# Fitting a helical minibinder to a PRC-barrel protein

The starting design is an 86-residue minibinder that lays two helices against a PRC-barrel domain-containing protein from Bacilli. The structures and binding effects described here all come from computation, and none has been measured.

Target sequence: MRTFSSIKDLPVYDISSGKELGKVLDLCFDKMGTVNGLMMDTKGLLKKNKLIPLSQIFSFGADGIMLANEPEEERMTQKLMGMHFLENGQDRIIGKPLVTSEGEKLGLVEDVYFKEELGTIVGYEVTDGFFADMTEGRKIFKSRNPLTIGENVVIVDLKENENR

Starting binder: SKAALKETIREAENALSFLADDMKIFVKDAKELAPELVKAIGDGDLKKTAETAQDIVDKVDNYLDSKALYDEILGMKQDAEAKLAQ

Structure prediction before any mutation:
Amino acid sequence: MRTFSSIKDLPVYDISSGKELGKVLDLCFDKMGTVNGLMMDTKGLLKKNKLIPLSQIFSFGADGIMLANEPEEERMTQKLMGMHFLENGQDRIIGKPLVTSEGEKLGLVEDVYFKEELGTIVGYEVTDGFFADMTEGRKIFKSRNPLTIGENVVIVDLKENENR
Amino acid sequence: SKAALKETIREAENALSFLADDMKIFVKDAKELAPELVKAIGDGDLKKTAETAQDIVDKVDNYLDSKALYDEILGMKQDAEAKLAQ
Repeated sequence: MRTFSSIKDLPVYDISSGKELGKVLDLCFDKMGTVNGLMMDTKGLLKKNKLIPLSQIFSFGADGIMLANEPEEERMTQKLMGMHFLENGQDRIIGKPLVTSEGEKLGLVEDVYFKEELGTIVGYEVTDGFFADMTEGRKIFKSRNPLTIGENVVIVDLKENENR
Repeated sequence: SKAALKETIREAENALSFLADDMKIFVKDAKELAPELVKAIGDGDLKKTAETAQDIVDKVDNYLDSKALYDEILGMKQDAEAKLAQ
């Protein structure tokens, strides 16, 4: 289980060559809240904004992301049209109010927890957003997939613990 | 259908906003690398100079690639808007 903040800006390497391919730019997910992969800020003369599917990731290292092979060339236009991003764009999750389906406002999203192997968003780190006392304003909520990502809010159904 | 055209426009708007944010990041990164390049030149560090210059070129290339995608998606949005108005 990893946070987005822990992988943001990490170098991305091709494990077979040891070549640095770029850096992590953003986390990508579909409308259902399923993580599809990473957006990479690519290194070199060509390609940028590469979508790296989770299936291509060999490992999530502490200091770098290892790919099993170089990403394939692909047309990004249609892939971008169906994607949501964690930190960038109008339908981003970071900085939005997190609200339950019952209408309870949980806070402003600061970070996201995901399972690298399952491609699943499993939680949110939120702040109160109202007070400067951040030690009490930072909370972690477990969530289910799918969720609703809107222009103004993110709507989630909480999963508290197994027996609730 | 009108519902499909509206969804296309919505998806295009989100993708365009992502690419706009992305382009701002590349510009900011290139600007932050400029003083590193100046320092490396002043230090006579040829390896660091070459590496930093290449990093700046990479950011410019990333900006241009994002701009090309932006323009393509903008065209798709405009086409969908025109069809919706018929």

On helix 1, the binder's Phe18 rests against target Met39, Phe85 and Asn88, while its Asn14, Ser17 and Asp21 hydrogen-bond to the backbone of a target loop. Helix 2 runs from polar contacts around target Asp41 to a short target helix bearing Met76, Thr77 and Leu80. Each mutant is made from the best design so far, the incumbent, and compared with it.

## The target's short helix

The first mutant is Arg10→Tyr/Leu69→Tyr/Ile73→His. The binder's Arg10 forms a salt bridge with target Asp91, Leu69 touches target Met76, and Ile73 touches target Thr77 and Leu80. For binding to the target, the combination is predicted to be very harmful. No reliable bound pose emerges, so the lost charge pair and the rings added to helix 2 are only suspects.

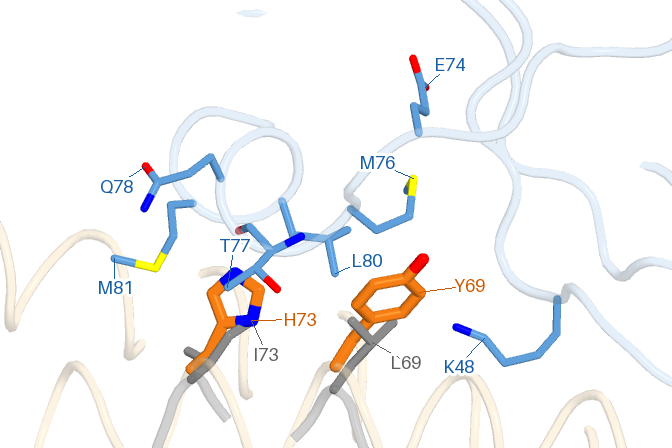
Leu69→Tyr/Ile73→His laid onto the earlier pose near target Met76, Thr77 and Leu80, with old side chains gray, new ones orange and target residues blue. Each close-up shows one of several predicted models, with close polar atoms joined by dashes; the text follows the consensus of the predictions, so the two can differ.

Ala15→Leu/Lys47→Glu changes an alanine that touches target Leu80 and a lysine with no steady target contact. With both in place, predicted binding is stronger than for the incumbent, and both are carried forward. Leu15 reaches target Leu80, Met81 and Phe85, while Glu47 still has no steady contact. Some neighboring contacts shift, but fuller packing of this greasy patch is the likeliest explanation, although the leucine is not tested alone.

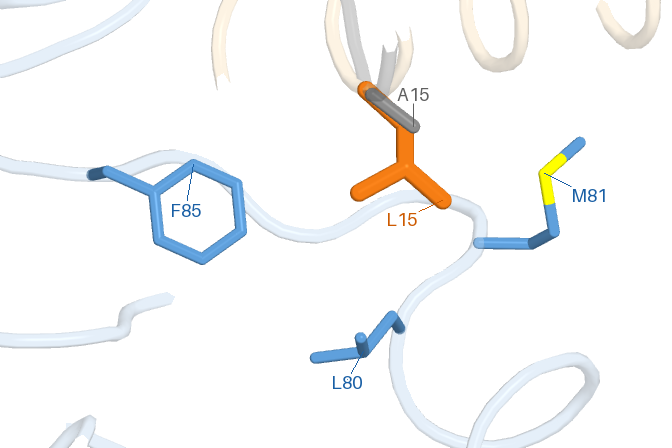
Ala15→Leu beside target Leu80, Met81 and Phe85.

## Around target Lys50 and the polar contacts

In Asp22→Glu/Ile25→Glu/Asn62→Phe, the binder's Asp22 and Ile25 only graze target Leu25 and its surroundings, whereas Asn62 hydrogen-bonds to target Asp41, Thr42 and Lys50. The mutations make predicted binding much weaker. The complex cannot be modelled with confidence. Phenylalanine cannot supply asparagine's side-chain hydrogen bonds, though the new glutamates may matter too.

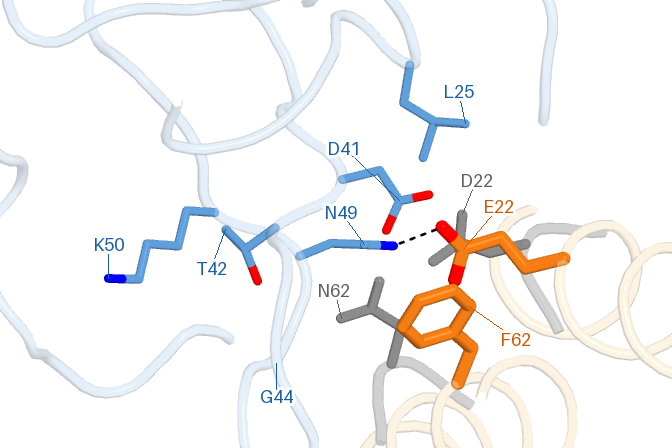
Asn62→Phe and Asp22→Glu near target Leu25, Asp41, Thr42 and Lys50.

Next is Asn14→Ile/Leu15→Phe/Glu72→Met. The binder's Asn14 bonds to the backbone of target Met83 and Asp91, Leu15 sits against target Leu80, Met81 and Phe85, and Glu72 pairs with target Arg75 and hydrogen-bonds to Thr77. Bearing these substitutions, the binder is expected to bind far less strongly. Its position becomes uncertain, perhaps because polar links vanish on both helices while a rigid ring crowds the greasy patch.

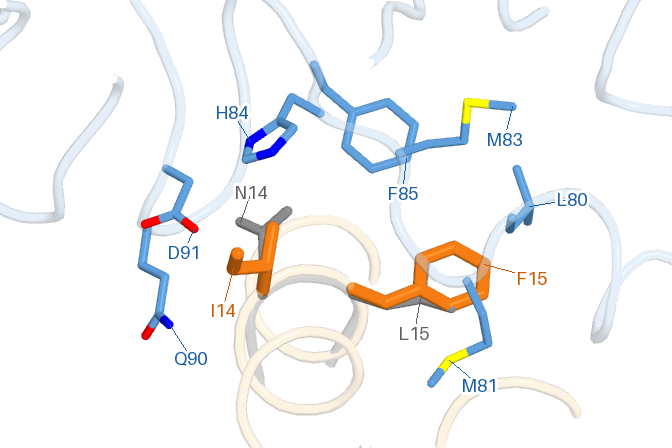
Leu15→Phe/Asn14→Ile laid onto the earlier pose near target Leu80, Met81, Met83 and Phe85.

Lys59→Ser/Glu72→Gln removes the binder charges that pair with target Asp41 and Arg75, respectively. The predicted verdict is a major setback, with no dependable pose. Glutamine keeps glutamate's shape and serine is short and neutral, which suggests that at least one of these salt bridges is useful.

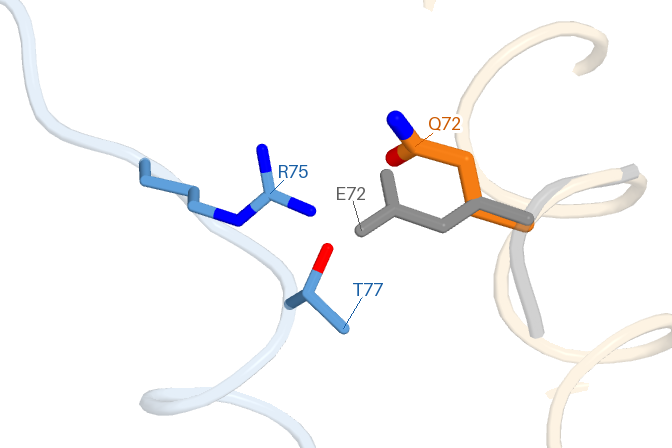
Glu72→Gln laid onto the earlier pose beside target Arg75 and Thr77.

Ser66→Tyr replaces a small binder residue that hydrogen-bonds to target Lys50. For binding, the mutation is computed to be harmful, and the incumbent stays. The ring leans on Lys50 but the hydrogen bond is gone. With these neighbors, the tyrosine apparently gains too little packing to pay for that loss.

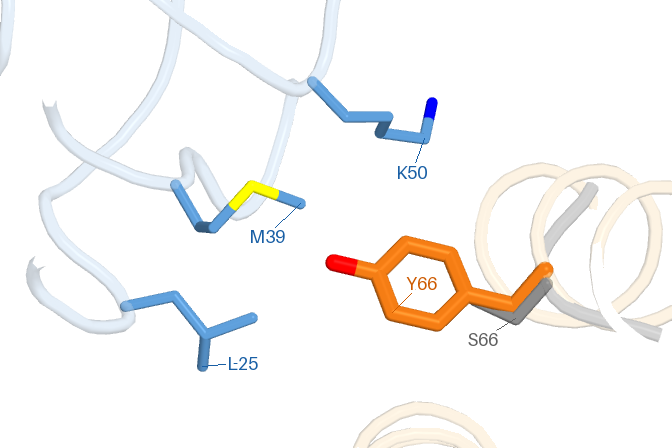
Ser66→Tyr near target Leu25, Met39 and Lys50.

## Target Thr77, Met81 and the adjoining loop

Glu11→Val/Asp58→Glu/Ile73→Gln touches both helices. The binder's Glu11 lies on target Met81 and Gly82, Asp58 bonds to the backbone of target Gly44, and Ile73 now contacts target Thr77 and Met81. With these mutations, modelled binding is far weaker than for the incumbent. No convincing pose remains. A longer acid might miss the backbone, or glutamine might suit the methionine poorly, but the effects cannot be separated.

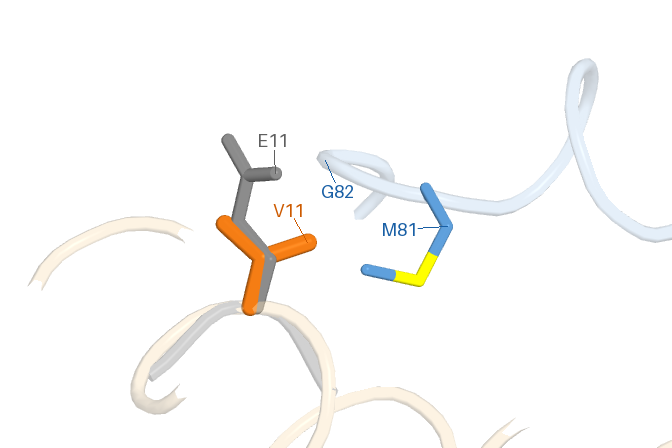
Glu11→Val laid onto the earlier pose beside target Met81 and Gly82.

In Glu13→Leu/Met76→Leu, the binder's Glu13 merely brushes target Gln90, while its Met76 rests on target Thr77 and Met81. The pair makes predicted binding much weaker and leaves the pose unresolved. Branched leucine may lack methionine's reach, though swapping a peripheral charge for a greasy group could also cost something.

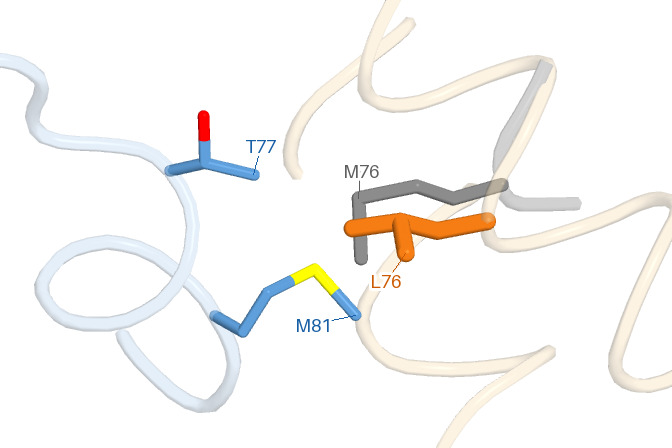
The binder's Met76→Leu beside target Thr77 and Met81.

Asn14→Gln/Phe26→Asn/Glu72→Gln revisits the binder's links to the target's Met83 and Asp91 backbone and to its Arg75 and Thr77. It also replaces Phe26, which skims target Leu25, Asp41 and Lys50. This mutant is predicted to bind far less strongly, without a trustworthy pose. Backbone hydrogen bonds demand precise geometry, so the longer amide at position 14 may overshoot, and the charge at position 72 is again missing.

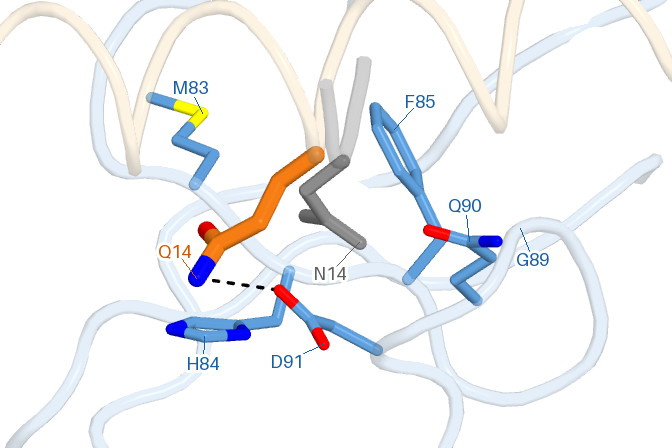
Asn14→Gln near target Met83, Gln90 and Asp91.

Ile73→Val trims one carbon from a binder side chain lying against target Thr77 and Met81. The prediction is an improvement, and this mutant becomes the incumbent. Valine touches those residues only lightly, while the binder's Asn62 gains a further hydrogen bond to target Thr42. The smaller side chain may let helix 2 settle better, since local contacts alone do not explain the gain.

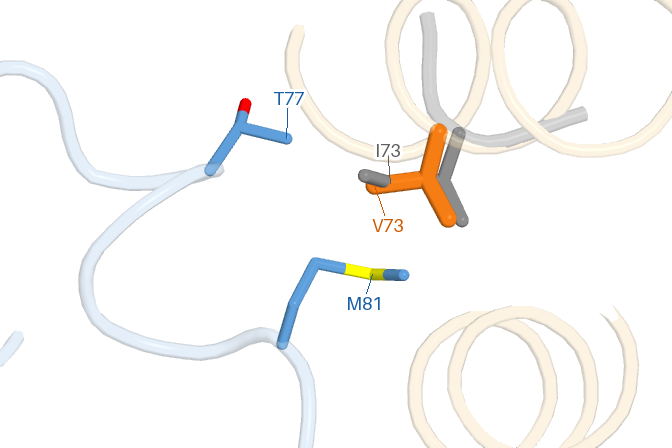
Ile73→Val beside target Thr77 and Met81.

## The surface around target Met39

Phe18→Asp replaces the binder ring that contacts target Asp26, Met39, Phe85 and Asn88. For binding, this is predicted to be severely harmful, and no credible pose is found. The single mutation probably empties a hydrophobic contact while putting a negative charge near target Asp26.

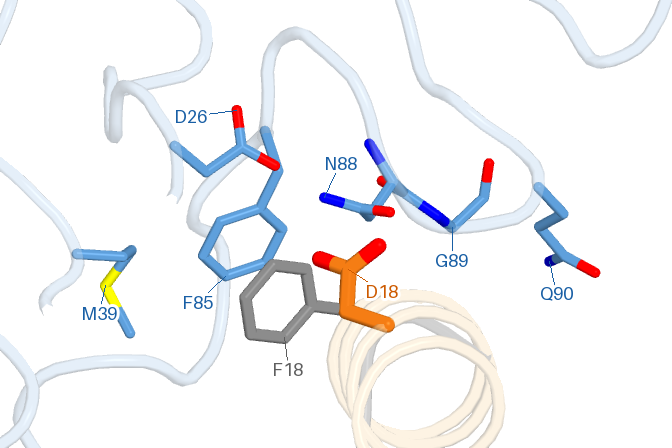
Phe18→Asp laid onto the earlier pose among target Asp26, Met39, Phe85 and Asn88.

Asp22→Leu/Ser66→Tyr/Leu69→Asn changes three binder residues that meet target Lys50: Asp22 by a salt bridge, Ser66 by a hydrogen bond, and Leu69 by packing, which extends to target Met76. With these in place, predicted binding is far stronger than for the incumbent, and all three are kept.

Leu22 lies against target Leu25 and Asn88. Tyr66 now contacts target Met39, Lys50 and Met76 and hydrogen-bonds to the backbone of target Met40, while Asn69 keeps the Met76 contact. The binder's Asn62 also hydrogen-bonds to target Lys50. The same tyrosine was unfavorable alone, so its surroundings seem decisive. Changes at positions 22 and 69, or the earlier Val73, may let the ring settle in, but no one mutation can take the credit.

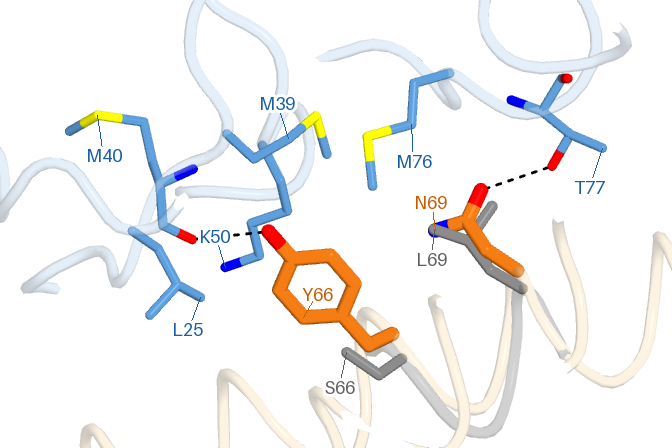
Ser66→Tyr/Leu69→Asn near target Met39, Met40, Lys50 and Met76.

Leu15→Glu/Phe18→Tyr/Lys59→Glu alters the two binder residues that meet target Phe85, along with the lysine paired to target Asp41. The mutations make computed binding much weaker, and the pose is no longer reliable. A charge in the greasy patch, an extra hydroxyl near target Met39 and an acid facing an acid are all plausible causes.

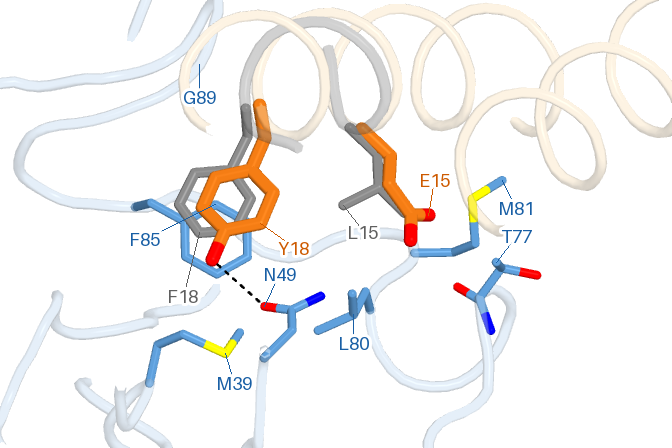
Phe18→Tyr/Leu15→Glu near target Met39, Leu80, Met81 and Phe85.

## Along helix 1, from target Met81 to Leu25

In Ala12→Leu/Asn14→Thr/Leu15→Met, the binder's Ala12 touches target Met81, Asn14 bonds to the target's Met83 backbone, and Leu15 contacts target Leu80, Met81 and Phe85. Bearing these substitutions, the binder is predicted to bind far less strongly. Leu12 still meets Met81, but Thr14 bonds to target Asp91 instead of the backbone, and Met15 trades Phe85 for target Thr77. The binder's Phe18 also loses target Asp26, suggesting that helix 1 sits less snugly.

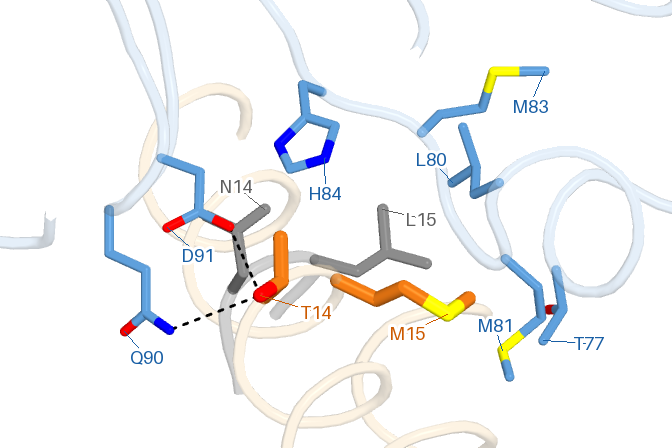
Leu15→Met/Asn14→Thr near target Thr77, Leu80, Met81, Met83 and Asp91.

Glu11→Gln neutralizes a binder residue resting on target Gly82. The predicted result is a neutral change, so the incumbent stands. Glutamine touches target Met81 as well as Gly82. The glutamate has no salt bridge in the incumbent, which may be why its charge is dispensable.

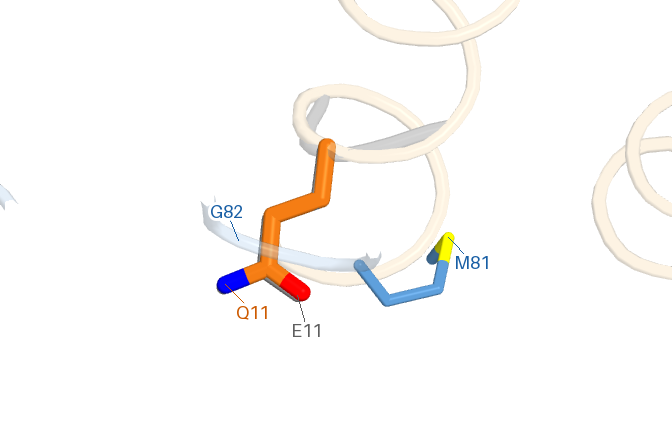
Glu11→Gln beside target Met81 and Gly82.

Ala12→Glu/Leu22→Trp/Ala68→Gln changes the binder's Ala12, against target Met81, its Leu22, against target Leu25 and Asn88, and its Ala68, which has no steady contact. For binding, the set is expected to be very harmful. The new residues keep the same partners, and the binder's Glu7 and Glu11 form salt bridges with target Lys31. However, its Phe26 and Asn62 lose their packing and hydrogen bond, respectively, to target Asp41. Added bulk may be tilting the binder away from that region.

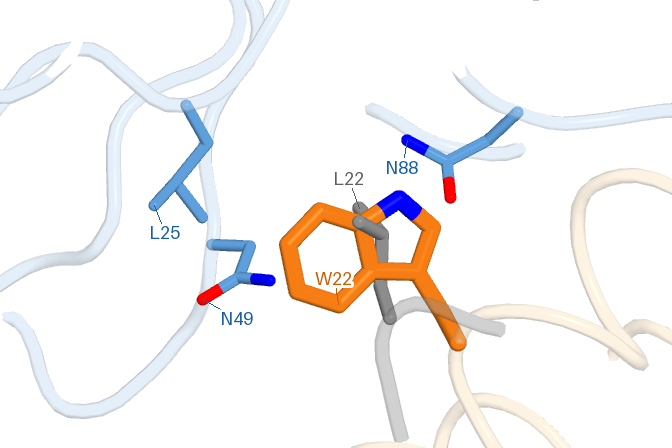
Leu22→Trp near target Leu25, Asn49 and Asn88.

Leu22→Phe/Asp58→Asn replaces the same leucine, on target Leu25 and Asn88, and the binder aspartate bonded to the target's Gly44 backbone. With both in place, predicted binding is far weaker than for the incumbent. Phe22 adds a contact with target Asp26, but Asn58 loses the hydrogen bond and only grazes target Lys43 and Gly44. Again salt bridges to target Lys31 appear as packing on Asp41 fades. A ring at position 22 may shift the pose, though neither ring is tested alone.

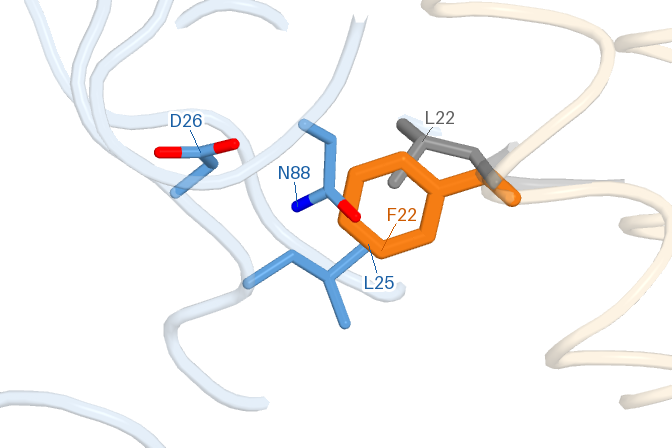
Leu22→Phe near target Leu25, Asp26 and Asn88.

## The whole interface

The best design overall carries Ala15→Leu/Asp22→Leu/Lys47→Glu/Ser66→Tyr/Leu69→Asn/Ile73→Val. It is predicted to bind far more strongly than the starting design, and its interface is modelled with confidence.

Final binder: SKAALKETIREAENLLSFLADLMKIFVKDAKELAPELVKAIGDGDLEKTAETAQDIVDKVDNYLDYKANYDEVLGMKQDAEAKLAQ

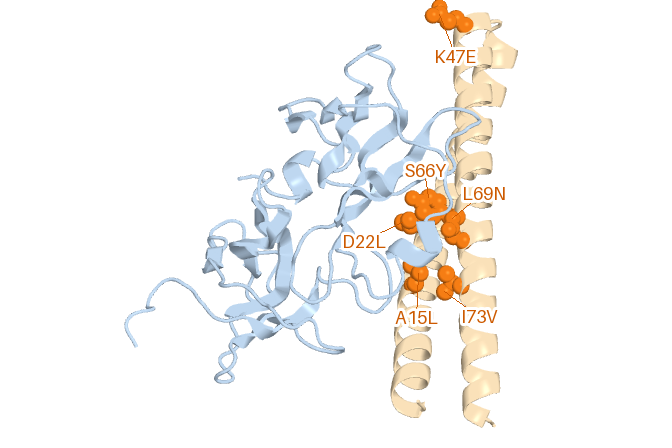
The final complex, with the target pale blue, the binder pale orange and the side chains that differ from the start as orange spheres.

On helix 1, the predictions favor a closely fitted hydrophobic stripe: Leu15 against target Leu80, Met81 and Phe85, Phe18 against target Met39 and Phe85, and Leu22 against target Leu25. Beside it, the binder's Asn14, Ser17 and Asp21 hold the target's loop backbone, while position 11 accepts glutamate or glutamine.

On helix 2, they favor the binder's Asp58, Lys59 and Asn62 as polar partners for the target's Asp41–Gly44 stretch, and Tyr66 reaching target Met39 and Met40 when accompanied by Leu22, Asn69 and Val73. Glutamate at position 72 and a small hydrophobic residue at 73 suit target Thr77, with the binder's Met76 lying on target Met81.

The predictions argue most directly against an acid at position 18, and against Tyr66 without suitable neighbors. With less certainty, because the mutations come in groups, they also disfavor a ring or charge at position 15, rings at 22, and replacing the binder's Asn14, Asp58, Lys59, Asn62 or Glu72.